Substitutions in a minibinder against the TonB C-terminal domain from Chryseobacterium

The binder covered a surface of the Chryseobacterium TonB C-terminal domain formed by a helix and a neighbouring strand. This surface offered hydrophobic side chains, several lysines and strand backbone available for hydrogen bonding. All structures and outcomes described here were computed rather than measured, so each statement about binding is a prediction.

Target sequence: MKKLFVIIILMGFGKVFSQETVSFKQENINTDDKIYTEADKIPEYPGGMIVFQKSFSQAFNKNNISETGDLSTEAQFVVSKEGFITEVKTLGYSRSLNQEVERAIKAVKEKWVPAEIKGKPINFRFRLPVKMNIP

Starting binder sequence: DEEVDRLFEKYKDYFEKMYDVFKKDGVITMSKDEFKKKFKKALRDMPPSYSSPLYYLNLDLLLNN

This is the structural model for those sequences.
């Protein structure tokens, strides 16, 4: 992928590595659009994940759950490279638990510290198992 | 049992911070010892494939009881 740097190679050493090109195409790297599931630093809520757990629990209304027994789902949401939650979904069999988990996640609105790879913020998908027992 | 006690020691700082944060805002109204029992139960119930209670939403633990 580097056949290009013979173009304007004046920067001394660093150009040999990727000069080829063009400056290439920063747009071609396009890390801005990719959603990662691994990172050097995963996203962190202001005050830490314990504060996220508390805010989520305060938003969660168990009276919206229509089933009893042991219930579970997996919450998935993206923390964007700008620090905002997008793409909230749930993977579970209880529709009322799924809907309430999605609503409660969306209600937690503080700006996150985004995930990073090599110091650059990226979009990151969280997957958080959720369980509860309703007697 | 011994495995839950080992996990509790591993996550003791998380337990202490969780109690302080949740108690301050009135989310927890039970005693610290009662909450410790719930926290240990949550650790026992955590599937082995999960690496940390921080990334597992056990609502039996997180909701005010």
């Amino acid at each position: 992928m580097k056949k290009l740097f013979v173009i304007i190679i004046l920067m001394g050493f660093g150009k040999v590595f990727s000069q080829e090109t063009v400056s290439f195409k920063q747009e071609n790297i396009n890390t801005d659009d990719k959603i990662y599931t691994e990172a050097d630093k995963i996203p962190e809520y202001p005050g830490g994940m314990i504060v996220f757990q508390k805010s989520f629990s305060q938003a969660f209304n168990k009276n919206n759950i229509s089933e009893t027994g042991d219930l579970s789902t997996e919450a998935q949401f993206v923390v964007s490279k700008e620090g905002f939650i997008t793409e909230v979904k749930t993977l579970g069999y209880s529709r009322s638990l799924n809907q309430e988990v999605e609503r409660a996640i969306k209600a937690v609105k503080e700006k996150w510290v985004p995930a990073e790879i090599k110091g650059k913020p990226i979009n990151f998908r969280f997957r958080l198992p959720v369980k509860m027992n309703i007697p | 049992d011994e495995e839950v006690d080992r996990l509790f020691e591993k996550y003791k700082d998380y337990f202490e911070k969780m109690y302080d944060v949740f108690k301050k805002d009135g989310v927890i109204t039970m005693s610290k010892d009662e909450f410790k029992k719930k926290f240990k139960k949550a650790l026992r119930d955590m599937p082995p494939s999960y690496s940390s209670p921080l990334y597992y939403l056990n609502l039996d633990l997180l909701l005010n009881n």

In the starting model, the first helix of the 65-residue binder lay against target Ile50, Gln53 and Lys54. The binder's C-terminal loop followed the target strand from Pro129 to Asn133 and placed leucines between that strand and the target helix. Each trial was made from, and compared with, the best design at that point, called the parent.

Trial 1. Leu57→His replaced a binder loop residue that rested against target Phe56, Leu128 and Val130 and formed backbone hydrogen bonds with Pro129 and Lys131. Under this substitution, interaction with the target was predicted to be strongly disfavoured, and the parent was kept. The histidine retained the backbone bonds, reached target Gln53 and hydrogen-bonded to Ser57, but lost Val130. Binder Leu54, Tyr55 and Leu62 also lost contacts. A polar ring probably suited this largely hydrophobic site poorly, despite the added hydrogen bond.

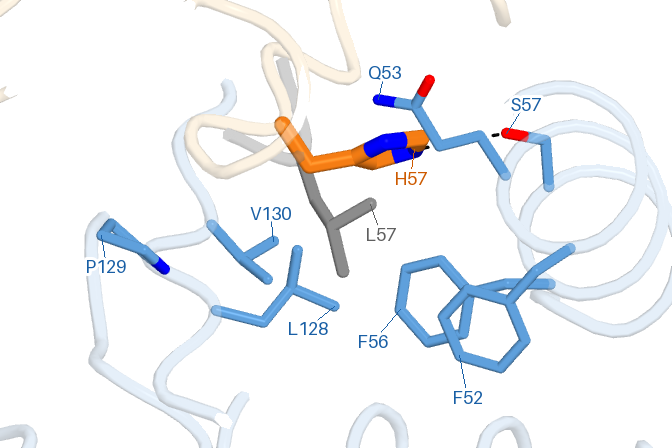
Binder Leu57→His, with the old side chain in gray, the new one in orange, and target residues including Phe56, Ser57, Leu128 and Val130 in blue. Each close-up shows one of several predicted models, with close polar atoms joined by dashes; a bond that most other predictions lack is treated as absent in the text.

Trial 2. Ser51→Arg changed a binder loop position with no persistent target contact. The predicted verdict was an equivalent binder, and the substitution was not carried forward. The arginine likewise found no lasting partner, and binder Asn58 lost its contact with target Lys131. Position 51 apparently contributed little to the interface with either side chain.

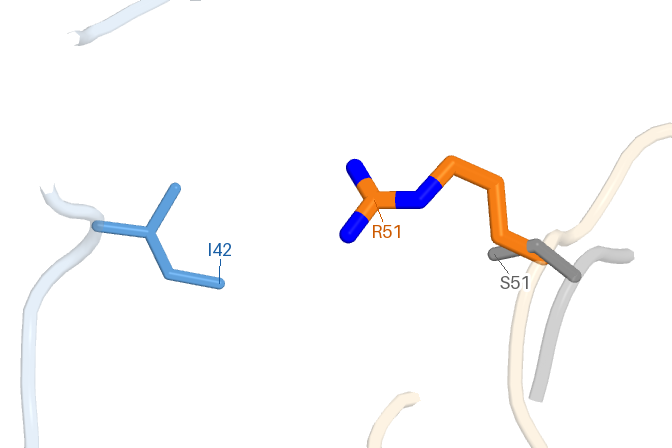
Binder Ser51→Arg, shown with target Ile42.

Trial 3. Tyr14→Gly and Asp25→Glu were made together in the binder's first helix. Tyr14 had touched target Ile50 and hydrogen-bonded to Gln53, while Asp25 had formed a salt bridge with target Lys54. For this pair, predicted binding got far worse, and the parent was retained. The variant could not be placed reliably on the target. Glycine may have destabilized the helix, or the longer glutamate may have fitted the salt bridge less well, but the effects were not separated.

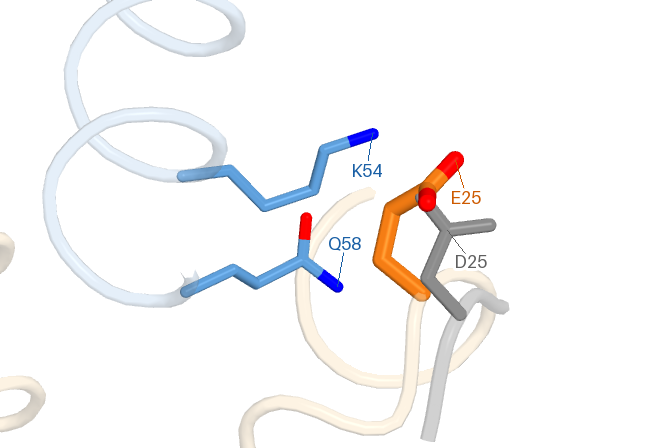
Binder Asp25→Glu with target Lys54 and Gln58, the variant superimposed on the parent's pose.

Trial 4. Leu59→Met altered a binder loop residue nestled among target Phe56, Phe60, Val130 and Met132, its backbone bonded to that of Lys131. The modelled grip on the target neither tightened nor loosened appreciably, and leucine stayed. Methionine reproduced all these contacts, although binder Asn58 again lost target Lys131. A flexible hydrophobic side chain of similar size seemed to fill the site equally well.

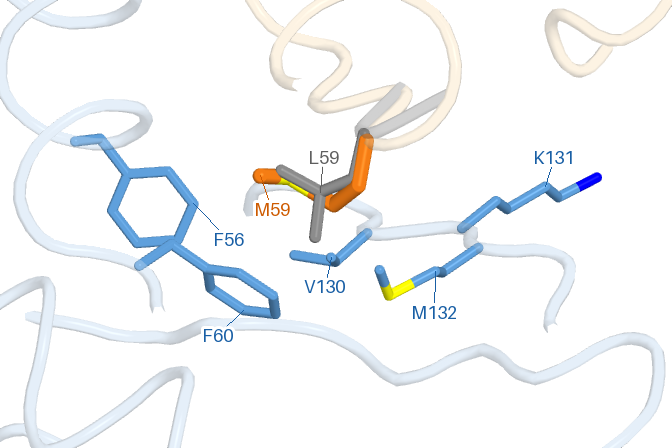
Binder Leu59→Met among target Phe56, Phe60, Val130, Lys131 and Met132.

Trial 5. Leu57→Met changed the binder leucine lying against target Phe56, Leu128 and Val130. The predicted interface was plausibly as stable as before, and the parent was unchanged. Methionine preserved the packing and backbone bonds and also touched target Gln53. Set beside the histidine result, this suggested that the site preferred a nonpolar side chain of roughly leucine's size.

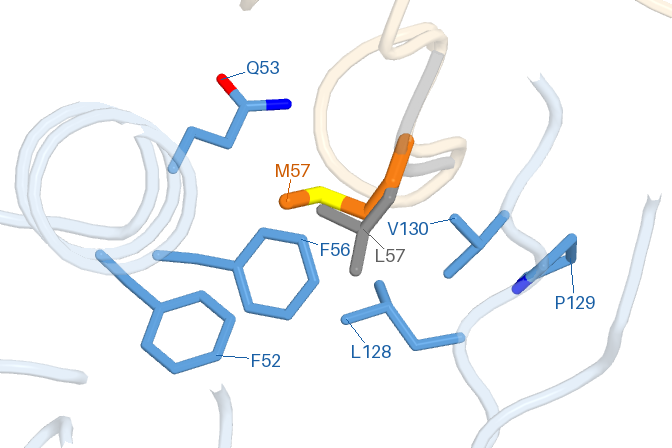
Binder Leu57→Met, with target residues including Gln53, Phe56, Leu128 and Val130.

Trial 6. Tyr56→Lys and Leu57→Val changed adjacent residues of the binder loop. The tyrosine had lain on target Pro129 and Lys131, and the leucine on target Phe56, Leu128 and Val130. Under these substitutions, interaction was predicted to be heavily disfavoured, and neither was kept. No dependable binding arrangement emerged. The new lysine may have been repelled by target Lys131, and valine may have been too short for the hydrophobic site; either or both could have been responsible.

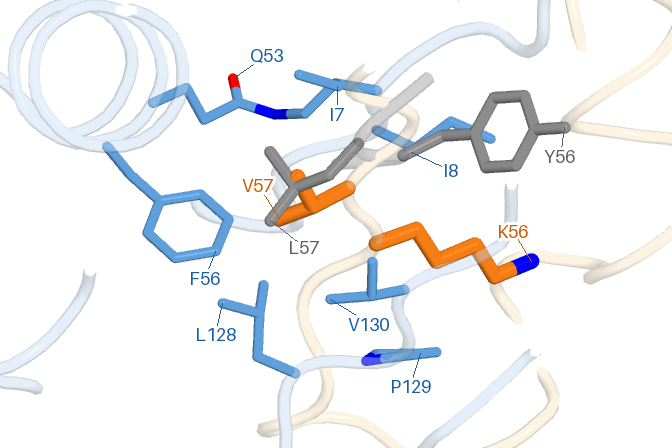
Binder Tyr56→Lys and Leu57→Val, with target residues including Phe56, Leu128, Pro129 and Val130.

Trial 7. Val27→Leu was combined with Tyr56→Arg. Binder Val27, in the loop after the first helix, had touched target Lys54 and Gln58, while Tyr56 had covered target Pro129 and Lys131. The computed verdict was a severely impaired binder, so the parent stood. The variant's position on the target was too uncertain to assign contacts. As in trial 6, a positive charge had replaced the ring beside target Lys131, which hinted at repulsion, although neither trial isolated that change.

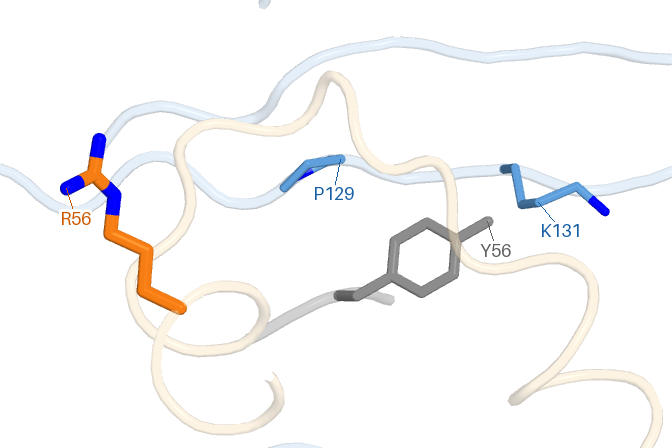
Binder Tyr56→Arg with target Pro129 and Lys131, the variant overlaid on the parent's pose.

Trial 8. Phe22→Leu and Leu62→Met both faced the target helix. Binder Phe22, in the first helix, had spanned target Ile50, Gln53 and Lys54. Binder Leu62, in the loop, had touched target Gln53 and made a backbone hydrogen bond to Ser57. With these substitutions, predicted binding got much worse, and both were discarded. Leu22 reached only target Lys54, while Met62 touched target Gln53 and Ser57 without the hydrogen bond. Elsewhere, binder Leu57 gained target Gln53 and binder Tyr55 lost target Leu128. Loss of the broad aromatic ring was a plausible cause, but a contribution from position 62 could not be excluded.

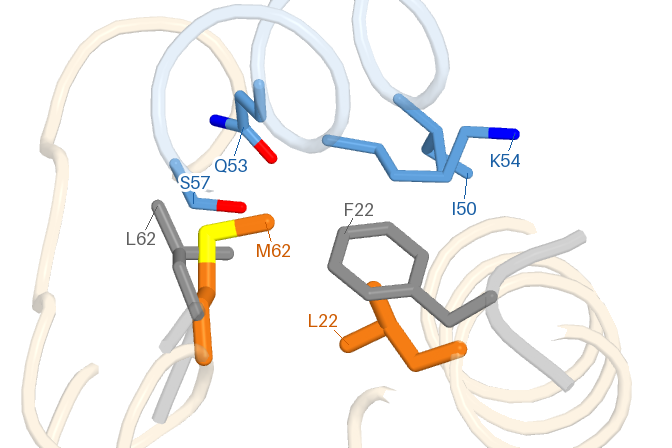
Binder Phe22→Leu and Leu62→Met with target Ile50, Gln53, Lys54 and Ser57.

Trial 9. Tyr55→Leu and Leu57→Phe were introduced in the binder loop. Tyr55 had contacted target Ile42, Met49, Phe126 and Leu128, and Leu57 had sat against target Phe56, Leu128 and Val130. The predicted grip loosened greatly, and the parent remained. Leu55 kept only target Phe126, whereas Phe57 held the earlier contacts and added target Phe52 and Gln53. Binder Leu54 lost its hydrogen bond to target Gln53, and binder Asn58 its contact with target Lys131. The bulkier ring may have shifted the loop, although its effect was not separable from that of Leu55.

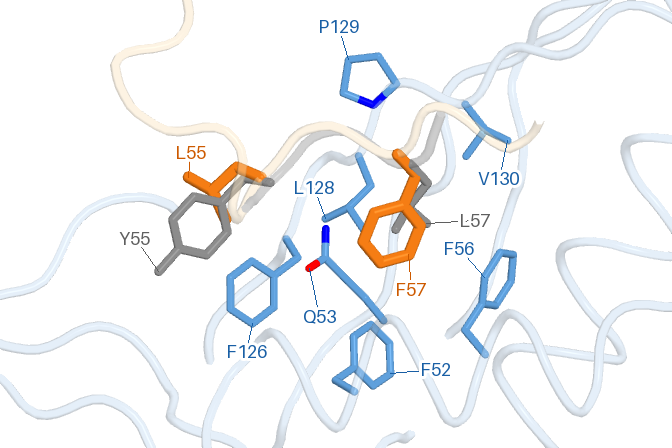
Binder Tyr55→Leu and Leu57→Phe, with target residues including Phe52, Phe56, Phe126 and Leu128.

Trial 10. Tyr14→Ile and Lys17→Glu changed residues of the binder's first helix that both touched target Ile50; the tyrosine had also hydrogen-bonded to target Gln53. The modelled interface was plausibly more stable, and this variant became the parent. Ile14 only grazed target Ile50, Glu17 still lay against it, and binder Leu57 gained contact with target Gln53. These contacts did not clearly explain the gain. Exchanging a positive charge for a negative one may have suited the lysine-rich target, but neither substitution was tested alone.

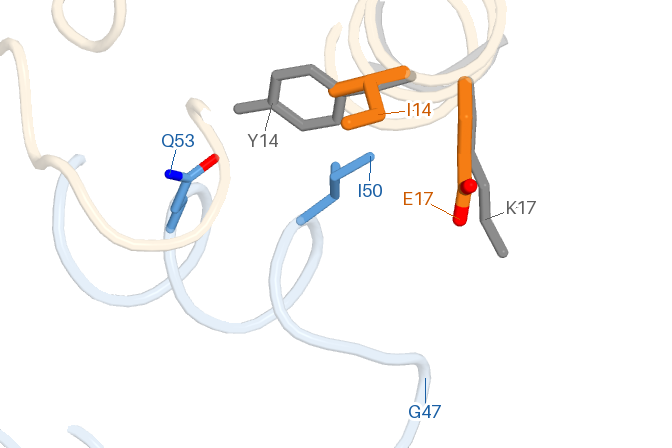
Binder Tyr14→Ile and Lys17→Glu with target Gly47, Ile50 and Gln53.

Trial 11. Tyr55→Gln removed the binder ring that contacted target Ile42, Met49, Phe126 and Leu128. Under this substitution, interaction was predicted to be favoured, and Gln55 joined the parent. The glutamine merely brushed target Leu128 and Pro129. A backbone hydrogen bond to target Gln53 now came from binder Tyr56, while that from binder Pro53 disappeared. Binder Phe22 lost target Ile50, and binder Asp45 lost its salt bridge with target Lys131. The loop may have settled more comfortably without the tyrosine, but the contacts alone did not account for the improvement.

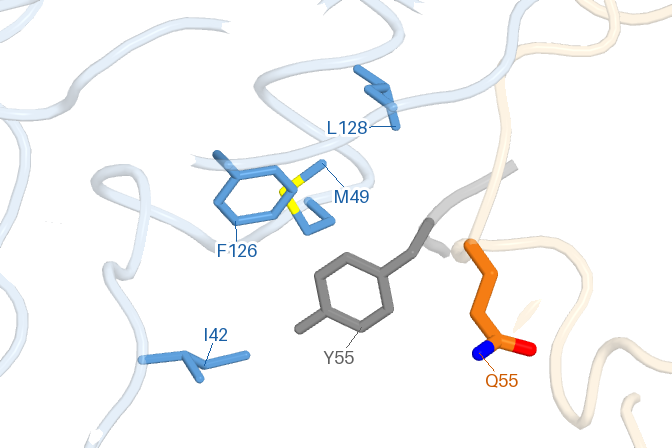
Binder Tyr55→Gln with target Ile42, Met49, Phe126 and Leu128.

Trial 12. Met18→Val and Val27→Ala shortened binder side chains in and just after the first helix. Met18 had touched target Ile50, and Val27 target Lys54 and Gln58. The predicted verdict was a greatly impaired binder, and the parent was kept. Val18 still reached target Ile50, but Ala27 made no lasting contact, and binder Tyr56 lost its hydrogen bond to target Gln53. Lost packing at position 27 and valine's low helix propensity at position 18 were both possible causes.

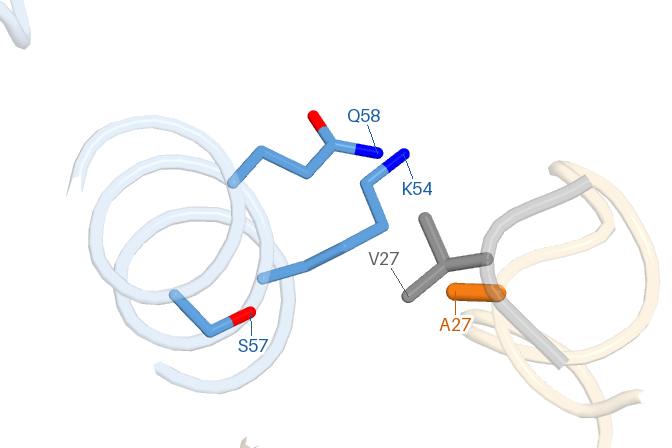
Binder Val27→Ala with target Lys54, Ser57 and Gln58.

Trial 13. Glu3→Tyr and Glu34→Gln changed residues in the binder's first and second helices, neither in regular contact with the target. For this pair, predicted binding got better, and both substitutions were carried forward. The new residues also stayed off the interface, so contacts offered no explanation. An indirect effect on the binder's own fold was conceivable.

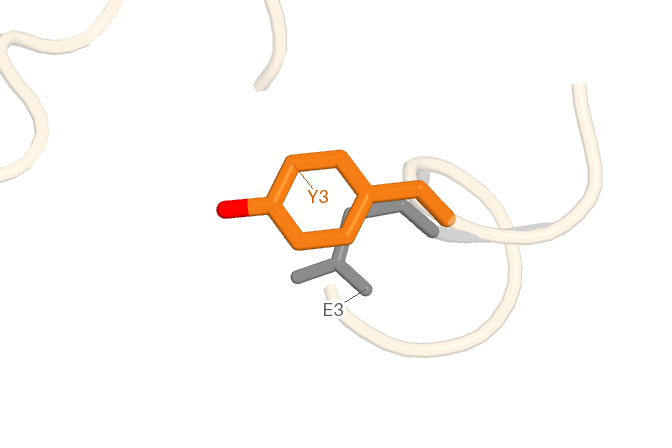
Binder Glu3→Tyr, with no target residue near enough to be drawn.

Trial 14. Glu17→Phe and Leu59→Tyr introduced aromatic rings into the binder's first helix and C-terminal loop. Glu17 had rested on target Ile50, and Leu59 among target Phe56, Phe60, Val130 and Met132. The computed grip loosened sharply, and neither substitution was adopted. Modelling gave no trustworthy placement of the variant. A large, hydroxyl-bearing ring may have been a poor fit where leucine and methionine were accepted, though losing the charge at position 17 may also have mattered.

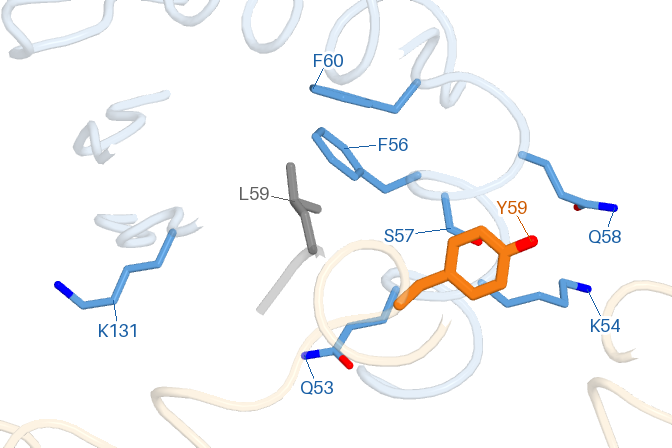
Binder Leu59→Tyr with target residues including Phe56, Ser57, Phe60 and Lys131, the variant superimposed on the parent's pose.

Trial 15. Glu17→Asp shortened the acidic binder side chain lying against target Ile50. The interface was predicted to be about as stable as before, and glutamate was retained. Aspartate made only glancing contact with target Ile50, suggesting that close packing from this position mattered little. The result was compatible with a role for negative charge but did not establish one.

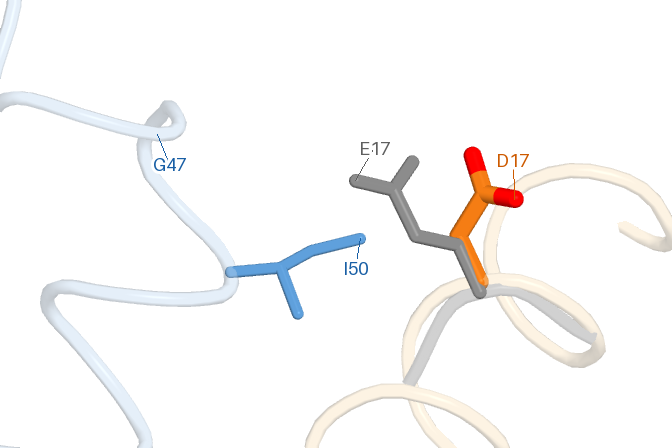
Binder Glu17→Asp with target Gly47 and Ile50.

Trial 16. Leu62→Ser replaced a binder loop residue that leaned on target Gln53. Under this substitution, interaction was predicted to be strongly disfavoured, and the parent stood. Serine held no stable target contact, and the losses spread: binder Val21, Tyr56 and Leu63 lost their interactions with target Val51, Gln53 and Phe60, respectively. The leucine probably helped to seat the loop and helix together, a larger role than its direct contact implied.

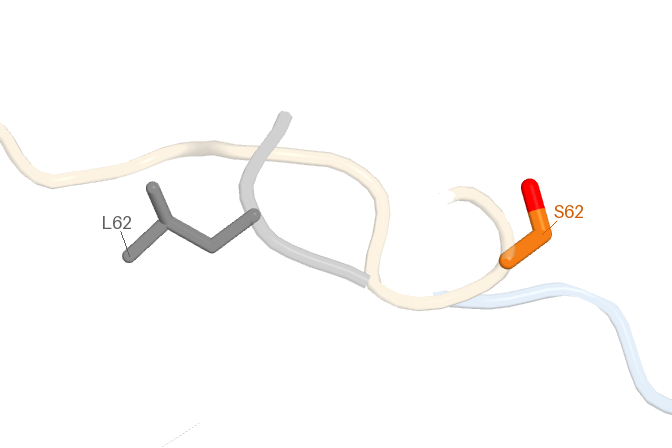
Binder Leu62→Ser, with the parent overlaid on the variant's pose and no target residue near enough to be drawn.

The best design overall came from trial 13 and carried Glu3→Tyr, Tyr14→Ile, Lys17→Glu, Glu34→Gln and Tyr55→Gln. It was predicted to bind far better than the starting design, and its interface was modelled with confidence.

Final binder sequence: DEYVDRLFEKYKDIFEEMYDVFKKDGVITMSKDQFKKKFKKALRDMPPSYSSPLQYLNLDLLLNN

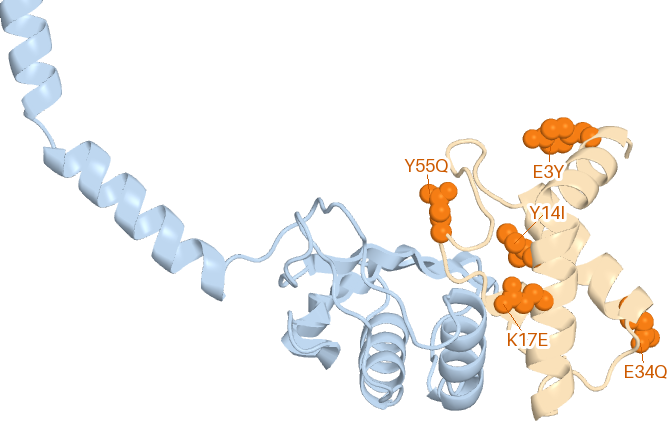
The whole final complex, with the target in pale blue, the binder in pale orange and side chains that differ from the start as orange spheres.

The predictions favoured a binder loop that paired its backbone with target Pro129 and Lys131 and placed medium-sized hydrophobic side chains against target Phe56, Phe60, Leu128, Val130 and Met132. Binder positions 57 and 59 supplied these, and each accepted leucine or methionine. Beside them, the best design kept Tyr56 over the target strand and Leu62 and Leu63 against the target helix. Binder Met18, Val21, Phe22 and Val27 covered more of that helix with nonpolar side chains, and Asp25 paired with target Lys54. Glutamine was preferred to tyrosine at binder position 55, and Ile14 was favoured together with an acidic residue at 17.

The predictions argued most directly against histidine at binder position 57 and serine at 62. On the weaker evidence of paired substitutions, they also discouraged aromatic rings at 57 or 59, positive charge at 56, glycine at 14, and smaller side chains at 18, 22, 27 or 57. Overall, they favoured keeping the hydrophobic centre of the interface intact while varying residues at its edge and beyond.